Nanobody variants against an Actinomycetes acylphosphatase

The target is acylphosphatase from Actinomycetes: MISKRVIASGDVQGVYYRDTCRSTAVRHGVRGWVRNLPDGSVEALFEGEPEAVERLVEWAHEGSPAAFVDDVQIFEQEPGGLEGFEVRPTPTPRR

The starting nanobody, numbered sequentially like the target, is: QVQLVESGGGMVQPGGSLRLSCAASGFTFRYWHMSWVRRAPGKGPEWVSVIRKIFGDTSYADSVEGRFTISRDNAKNTLYLQMNSLKPEDTALYYCARGPARGDISKARYWGQGTQVTVSS

Co-folded model of the target and the binder:
């Protein structure tokens, strides 16, 4: 069980990136979440077996068919014991 | 900084073969789809082939399918294009590009300076 957080930049919003991310994560048994960020990027957290998480991180560099991914930042962290995979709302810059 | 350096071009007679290489640095190579794009004299860029990192799927332009083979070595951060049965119309400057996985080469932002392939009698 490992956990990785990614931030994808480029033409990644409004192109079904989040929906494709969720369906791909479910297909590989990966848990976590994905969300749009206010700066135009997409953030995701992937938790699961190392090989399955790696497949999702690799997918994140491609994105959905209409996406153009310019770069991906990857952060490793301790698993939070997440269940399922959800699309989360865009966070607001303040409280 | 992303760096892509193509090599292996040269002059060859019709029917000949060449193997192009692209040395990649400045990014985690295994995570990225990689493409070959070519520009013939007086023409715009033409997508040639892509190799996807997910399951290693490959795709080719109709004009080269069956003759060209794209491959990669993630341990060496290197992309390859094996070109067989070369024709005069394959004459072009060949570029290695990082993404996109398909089609819209107008959005490619990282590519090298190219390696020249000339097919002539």
């Amino acid at each position: 069980m490992i956990s990785k957080r990614v931030i994808a930049s480029g033409d990644v919003q409004g192109v079904y990136y989040r929906d494709t991310c969720r369906s791909t994560a479910v297909r590989h048994g990966v848990r976590g979440w994905v969300r749009n960020l206010p700066d135009g990027s997409v953030e995701a957290l992937f938790e699961g077996e190392p090989e399955a998480v790696e497949r999702l991180v690799e997918w994140a560099h491609e994105g959905s068919p209409a996406a153009f991914v310019d770069d991906v930042q990857i952060f490793e962290q301790e698993p939070g014991g997440l269940e399922g995979f959800e699309v989360r709302p865009t966070p607001t810059p303040r409280r | 900084q992303v760096q892509l350096v193509e090599s292996g071009g040269g002059m060859v007679q019709p029917g000949g073969s060449l193997r192009l290489s692209c040395a990649a640095s400045g990014f985690t190579f295994r995570y990225w789809h990689m493409s070959w794009v070519r520009r013939a004299p007086g023409k715009g860029p033409e997508w040639v082939s892509v190799i996807r990192k997910i399951f290693g799927d490959t795709s080719y332009a109709d004009s080269v399918e069956g003759r060209f083979t794209i491959s990669r070595d993630n341990a060496k951060n290197t992309l390859y294009l094996q070109m067989n049965s070369l024709k005069p119309e394959d004459t072009a400057l060949y570029y290695c590009a990082r993404g996109p996985a398909r089609g819209d080469i107008s959005k490619a932002r990282y590519w090298g300076q190219g390696t020249q392939v000339t097919v002539s009698s």

All structures and changes in binding described here are computed predictions, not laboratory measurements.

Step 1, P100->L in the binder's CDR3, is predicted to bind worse than the starting design. P100 has no consistent contact with the target, and with leucine there the model cannot place the binder reliably, so no contacts are available to explain the result. The starting design remains the parent sequence.

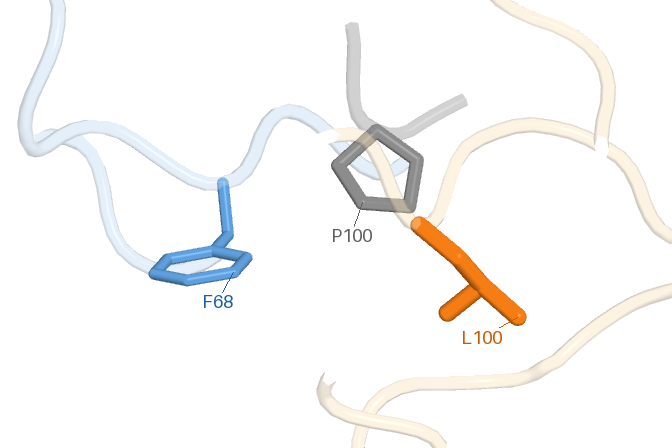
P100->L near target F68, with the old side chain in gray, the new one in orange and the target in blue. Here and below, any dashes link polar atoms that lie close in one sampled model; the discussion ignores those that don't recur across predictions.

Step 2 pairs that mutation with one in CDR1, H33->Y/P100->L, and is superior by the score. Y33 lies against target E62 without the histidine's hydrogen bond, and L100 meets target F68 in place of binder R109. Binder K53 gains a salt bridge to target E58, and binder I54 reaches target E62. Since leucine alone scores worse, the tyrosine seems to make the difference, though whether it needs L100 is untested. Both mutations enter the parent sequence.

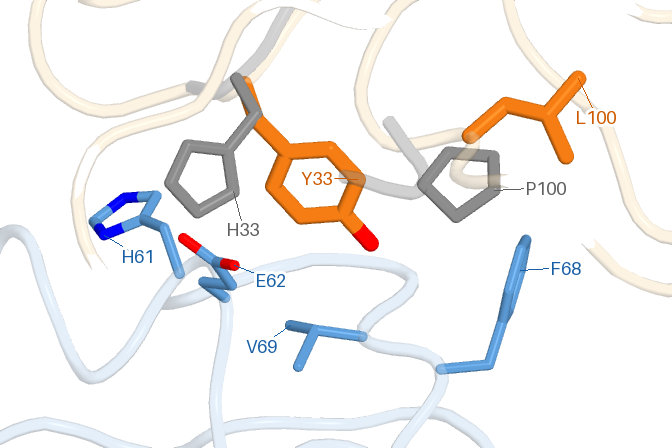
H33->Y/P100->L with target H61, E62, F68 and V69.

In step 3, K53->N in CDR2 is predicted to bind better and is carried forward. The lysine's packing and salt bridge with E58, on a target helix, give way to a backbone hydrogen bond to the same residue. Binder I54 also loses target E62, and binder R98 its salt bridge to target D71. A close backbone approach to E58 may be worth more than these contacts.

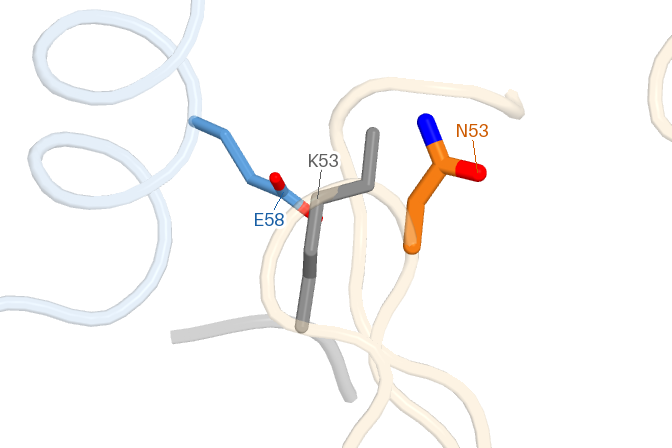
K53->N at target E58, with the old binder laid onto the new pose.

Step 4, N53->G, makes the design more likely to bind, by the model. The backbone hydrogen bond to target E58 survives, while binder R52 moves from target E62 to E58, ending up near the like-charged target R55. Glycine may let the loop fit the helix better because it takes little room and allows unusual backbone angles. G53 joins the parent sequence.

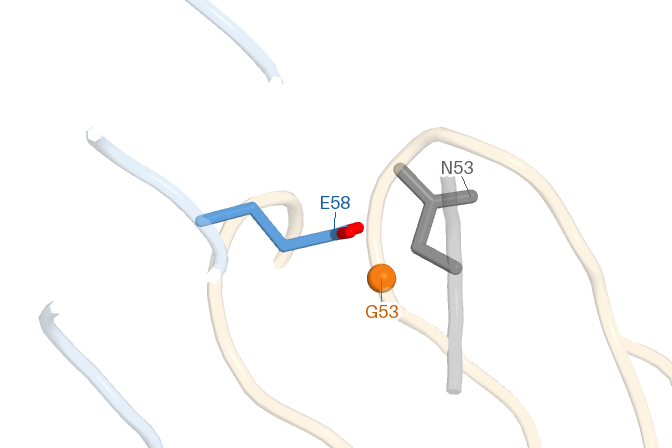
N53->G beside target E58.

Step 5 is R98->N in CDR3, which is inferior by the score and is dropped. The arginine hydrogen bonds to the backbone of D70 on a target strand, whereas asparagine makes no lasting contact. The shorter side chain probably cannot span the gap.

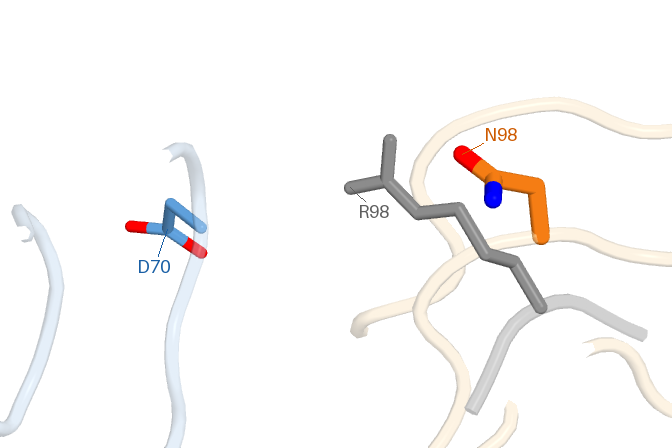
R98->N with target D70.

With G53->Y in step 6, the nanobody is predicted to bind worse. The backbone hydrogen bond to target E58 persists, but the ring adds no contact, and binder R52 shifts its salt bridge from target E58 back to E62. The tyrosine appears to cost the loop some freedom with nothing in return, and G53 stays.

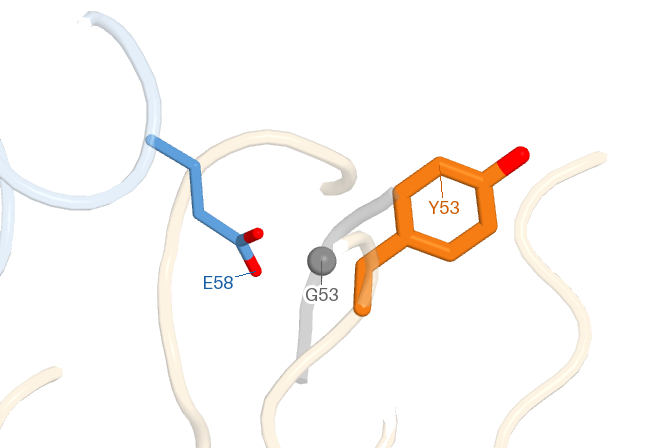
G53->Y beside target E58.

Step 7, Y31->V in CDR1, leaves the design less likely to bind, by the model. Y31 hydrogen bonds to target K4 and E54 and rests against E54, V57, E58, H61 and I74, spanning helix and strand. Valine reaches only H61. New salt bridges from binder D57 to target R55 and from binder K107 to target E62 apparently cannot make up for the ring and its hydroxyl, and the parent sequence keeps Y31.

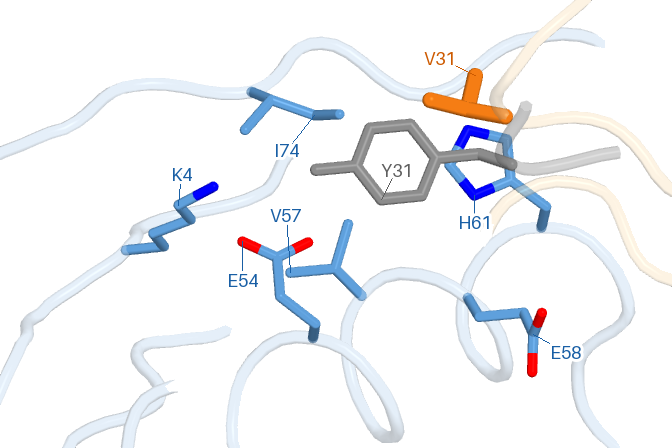
Y31->V among target K4, E54, V57, E58, H61 and I74.

In step 8, R52->H in CDR2 is about level with the parent sequence by the score. Histidine replaces the salt bridge to target E58 with a hydrogen bond and removes the positive charge near target R55, which now pairs with binder D57. Binder Y33 gains packing against E58, while binder Y31 and I54 lose it. The gains and losses may cancel, and the mutation is not kept.

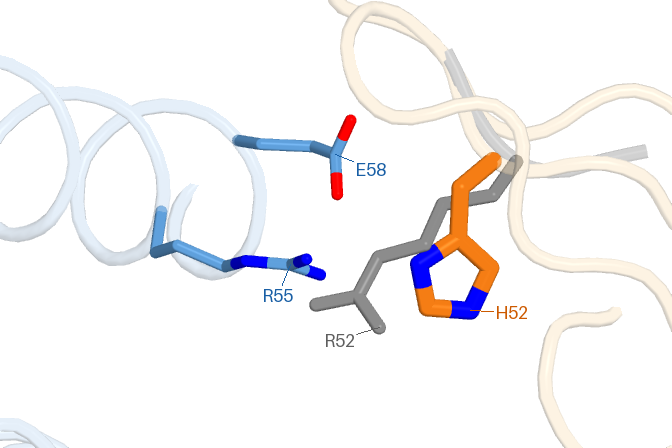
R52->H with target R55 and E58.

Step 9 changes CDR1 and CDR3 together, Y31->H/Y110->D, and is predicted to bind far worse. The model finds no dependable arrangement of the complex. In the parent sequence Y31 is deeply engaged, while Y110 only grazes target D70. Histidine may fill the Y31 site poorly, and aspartate may be repelled by D70, but the two effects cannot be separated. Neither mutation is kept.

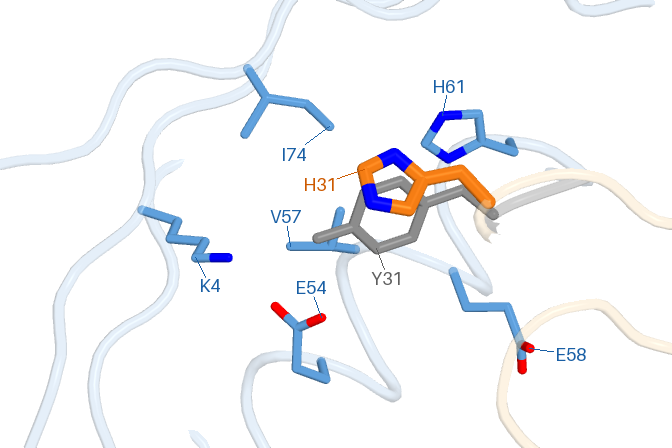
Y31->H among target K4, E54, V57, E58, H61 and I74, with the variant laid onto the earlier design's pose.

Step 10, G53->A, is inferior by the score. Alanine retains the backbone hydrogen bond to target E58 and adds packing there, but binder Y31 and R52 stop packing against that glutamate. Even a methyl group seems to disturb the fit, which agrees with glycine also outranking lysine, asparagine and tyrosine. The parent sequence is unchanged.

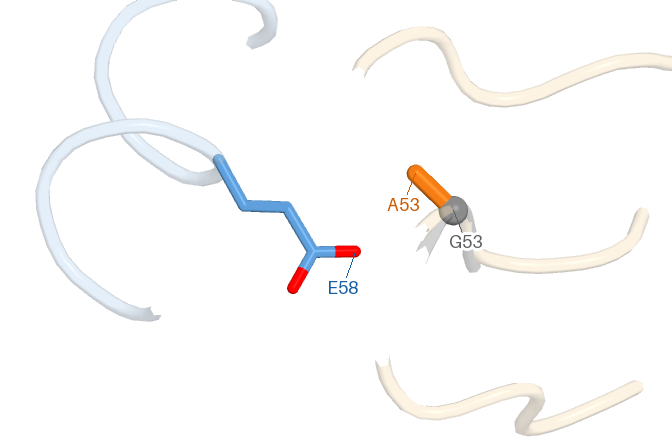
G53->A beside target E58.

After Y31->K in step 11, the design is far less likely to bind, by the model, and is set aside. Its placement on the target is too uncertain to read contacts from. A flexible, charged lysine is presumably a poor substitute for a ring lying against target V57, H61 and I74, and it could also be repelled by target K4.

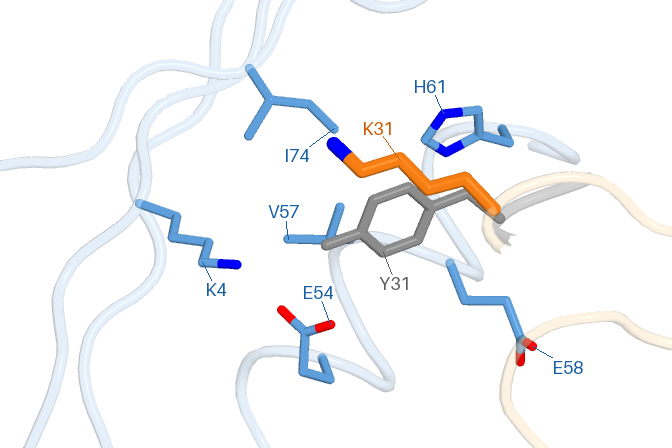
Y31->K among target K4, E54, V57, E58, H61 and I74, with the variant laid onto the earlier design's pose.

Step 12, R52->G, is predicted to bind better and becomes the parent sequence. Glycine gives up the salt bridge to target E58 and hardly reaches that residue. Target R55 loses its like-charged neighbor and pairs with binder D57, binder Y33 moves from target E62 to E58, and binder A101 gains a backbone hydrogen bond to E62. Histidine also relieves the repulsion without improving the score, so the extra room or flexibility of glycine probably matters.

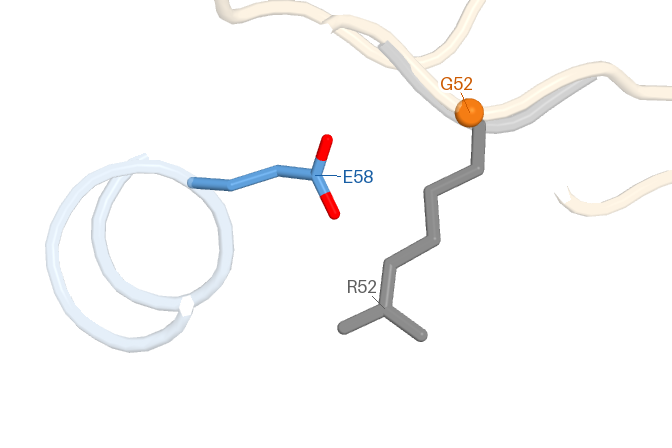
R52->G near target E58.

In step 13, A101->N in CDR3 is inferior by the score. Asparagine still touches target E62, but the backbone hydrogen bond to it disappears, as does the bond from binder K107 to the backbone of target A67. The larger side chain may push CDR3 out of position, and A101 is retained.

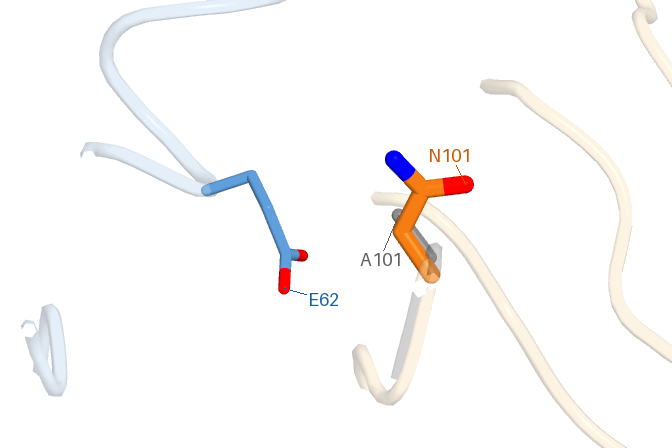
A101->N at target E62.

Step 14 combines CDR2 and CDR3 mutations, I54->L/R98->K, and is predicted to bind worse. L54 keeps the isoleucine's contacts with target E54 and E58, and K98 still bonds to the backbone of target D70. The visible loss is a backbone hydrogen bond between binder F55 and target E58. The contacts do not show which mutation is responsible, and both are dropped.

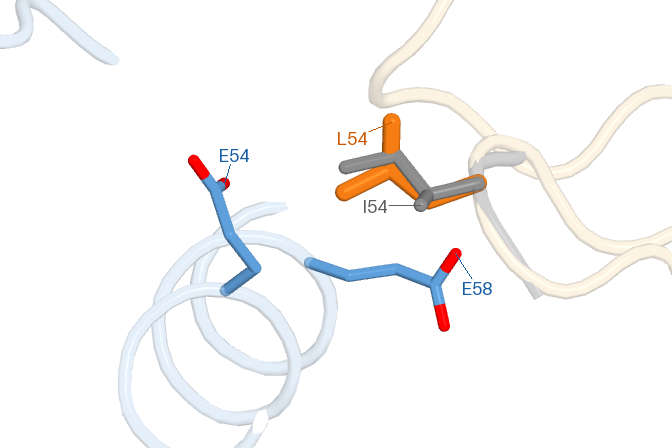
I54->L with target E54 and E58.

Step 15, W32->F in CDR1, leaves predicted binding about the same. Tryptophan covers target H61, V69, D70 and D71, while phenylalanine keeps only H61, and binder R98 gains a hydrogen bond to the backbone of target V69. The smaller ring appears sufficient, but with no clear gain the parent sequence keeps W32.

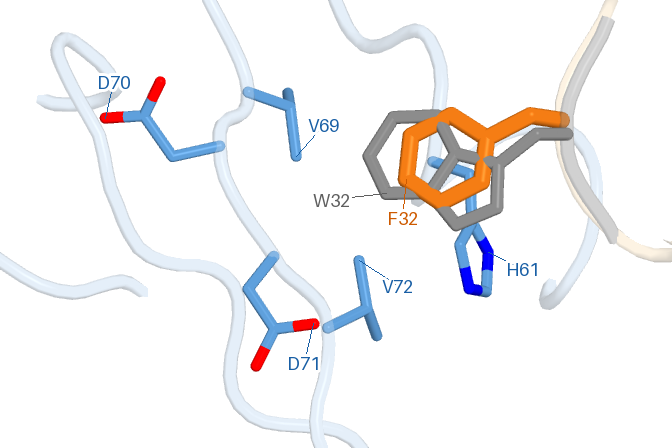
W32->F with target H61, V69, D70, D71 and V72.

With W32->L in step 16, the design is far inferior by the score and is discarded. Like phenylalanine, leucine touches only target H61, so its own contacts do not explain the difference, although here binder F55 also loses its backbone hydrogen bond to target E58. A flat aromatic ring may be needed to sit against the histidine or to hold CDR1 in shape.

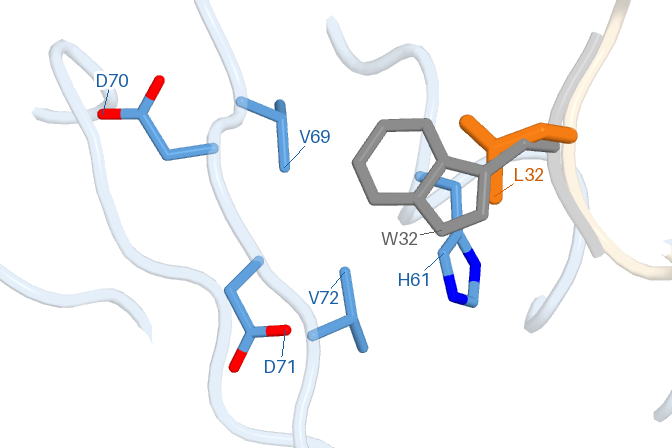
W32->L with target H61, V69, D70, D71 and V72.

Step 17, R98->Y, is predicted to bind far worse. Tyrosine loses the bond to the backbone of target D70 and finds no stable partner. The backbone hydrogen bonds from binder F55 to target E58 and from binder A101 to target E62 vanish too, suggesting that the rigid ring unsettles the wider interface. R98 stays.

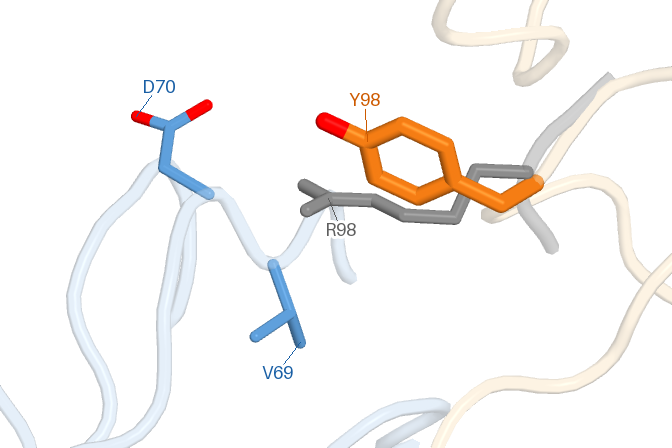
R98->Y near target V69 and D70.

In step 18, Y31->F/Y33->L makes the nanobody far less likely to bind, by the model. F31 still lies against target V57, H61 and I74, but lacks the hydroxyl that bonds to target K4 and E54. L33 touches target E62 instead of E58, and binder A101 and R102 lose packing and a salt bridge, respectively, with E62. Either mutation could account for the drop, and neither is carried forward.

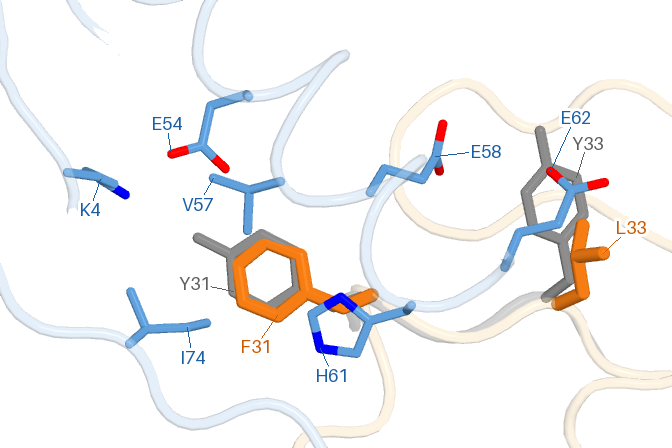
Y31->F/Y33->L with target K4, E54, V57, E58, H61, E62 and I74.

Step 19, Y31->S/W32->Y, is inferior by the score and is not kept. Both new residues touch only target H61, giving up the hydrogen bonds to target K4 and E54 and the packing along the strand. Given the results for V31 and F32, the serine is the likelier cause, but this pair does not isolate it.

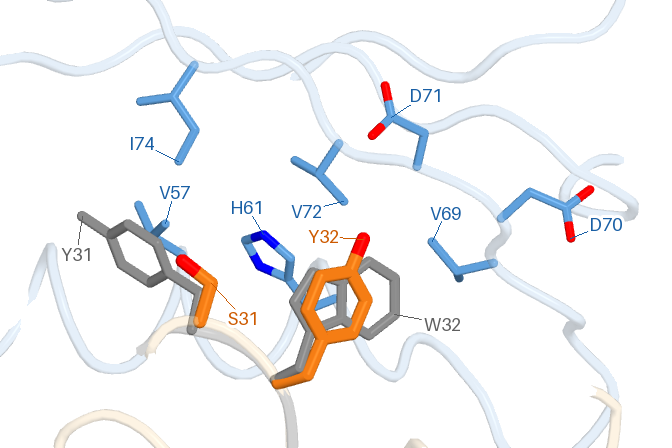
Y31->S/W32->Y with target V57, H61, V69, D70, D71, V72 and I74.

The best design overall is the one from step 12, which carries H33->Y/R52->G/K53->G/P100->L relative to the start. It is predicted to bind far better than the starting nanobody, and the model is confident of its interface.

Its sequence is: QVQLVESGGGMVQPGGSLRLSCAASGFTFRYWYMSWVRRAPGKGPEWVSVIGGIFGDTSYADSVEGRFTISRDNAKNTLYLQMNSLKPEDTALYYCARGLARGDISKARYWGQGTQVTVSS

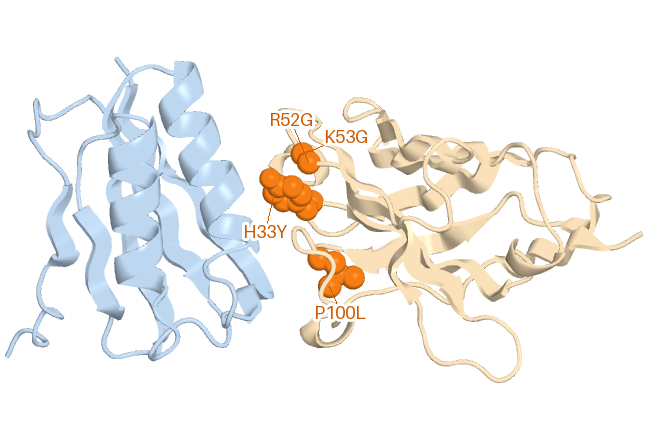
The whole final complex, with the target in pale blue, the binder in pale orange and the side chains that differ from the start as orange spheres.

Against this target, the predictions favor an aromatic CDR1 lying across helix and strand. Binder position 31 does best as tyrosine, with its ring against target V57, H61 and I74 and its hydroxyl toward K4 and E54. Position 32 calls for an aromatic ring against target H61, with tryptophan and phenylalanine about equal. Tyrosine is favored at position 33, beside target E58, at least in the company of binder L100.

In CDR2 the predictions favor glycine at 52 and 53, with binder residues 53 to 55 making backbone hydrogen bonds to target E58 and binder D57 pairing with target R55. In CDR3 they favor arginine at 98, long enough to reach the backbone of target D70, and a small alanine at 101 against target E62. The modelled interface also has binder R102 paired with target E62, binder K107 against target P65, A67 and F68, and binder R109 paired with target D11 and D70, though no mutation tests these three.

The predictions argue against small or charged residues at binder position 31, leucine at 32, a side chain at 53, asparagine or tyrosine at 98, and asparagine at 101. They also caution against matching the helix's glutamates with basic residues in CDR2: R52 and K53 can each form a salt bridge there, yet glycine is predicted to bind better at both positions.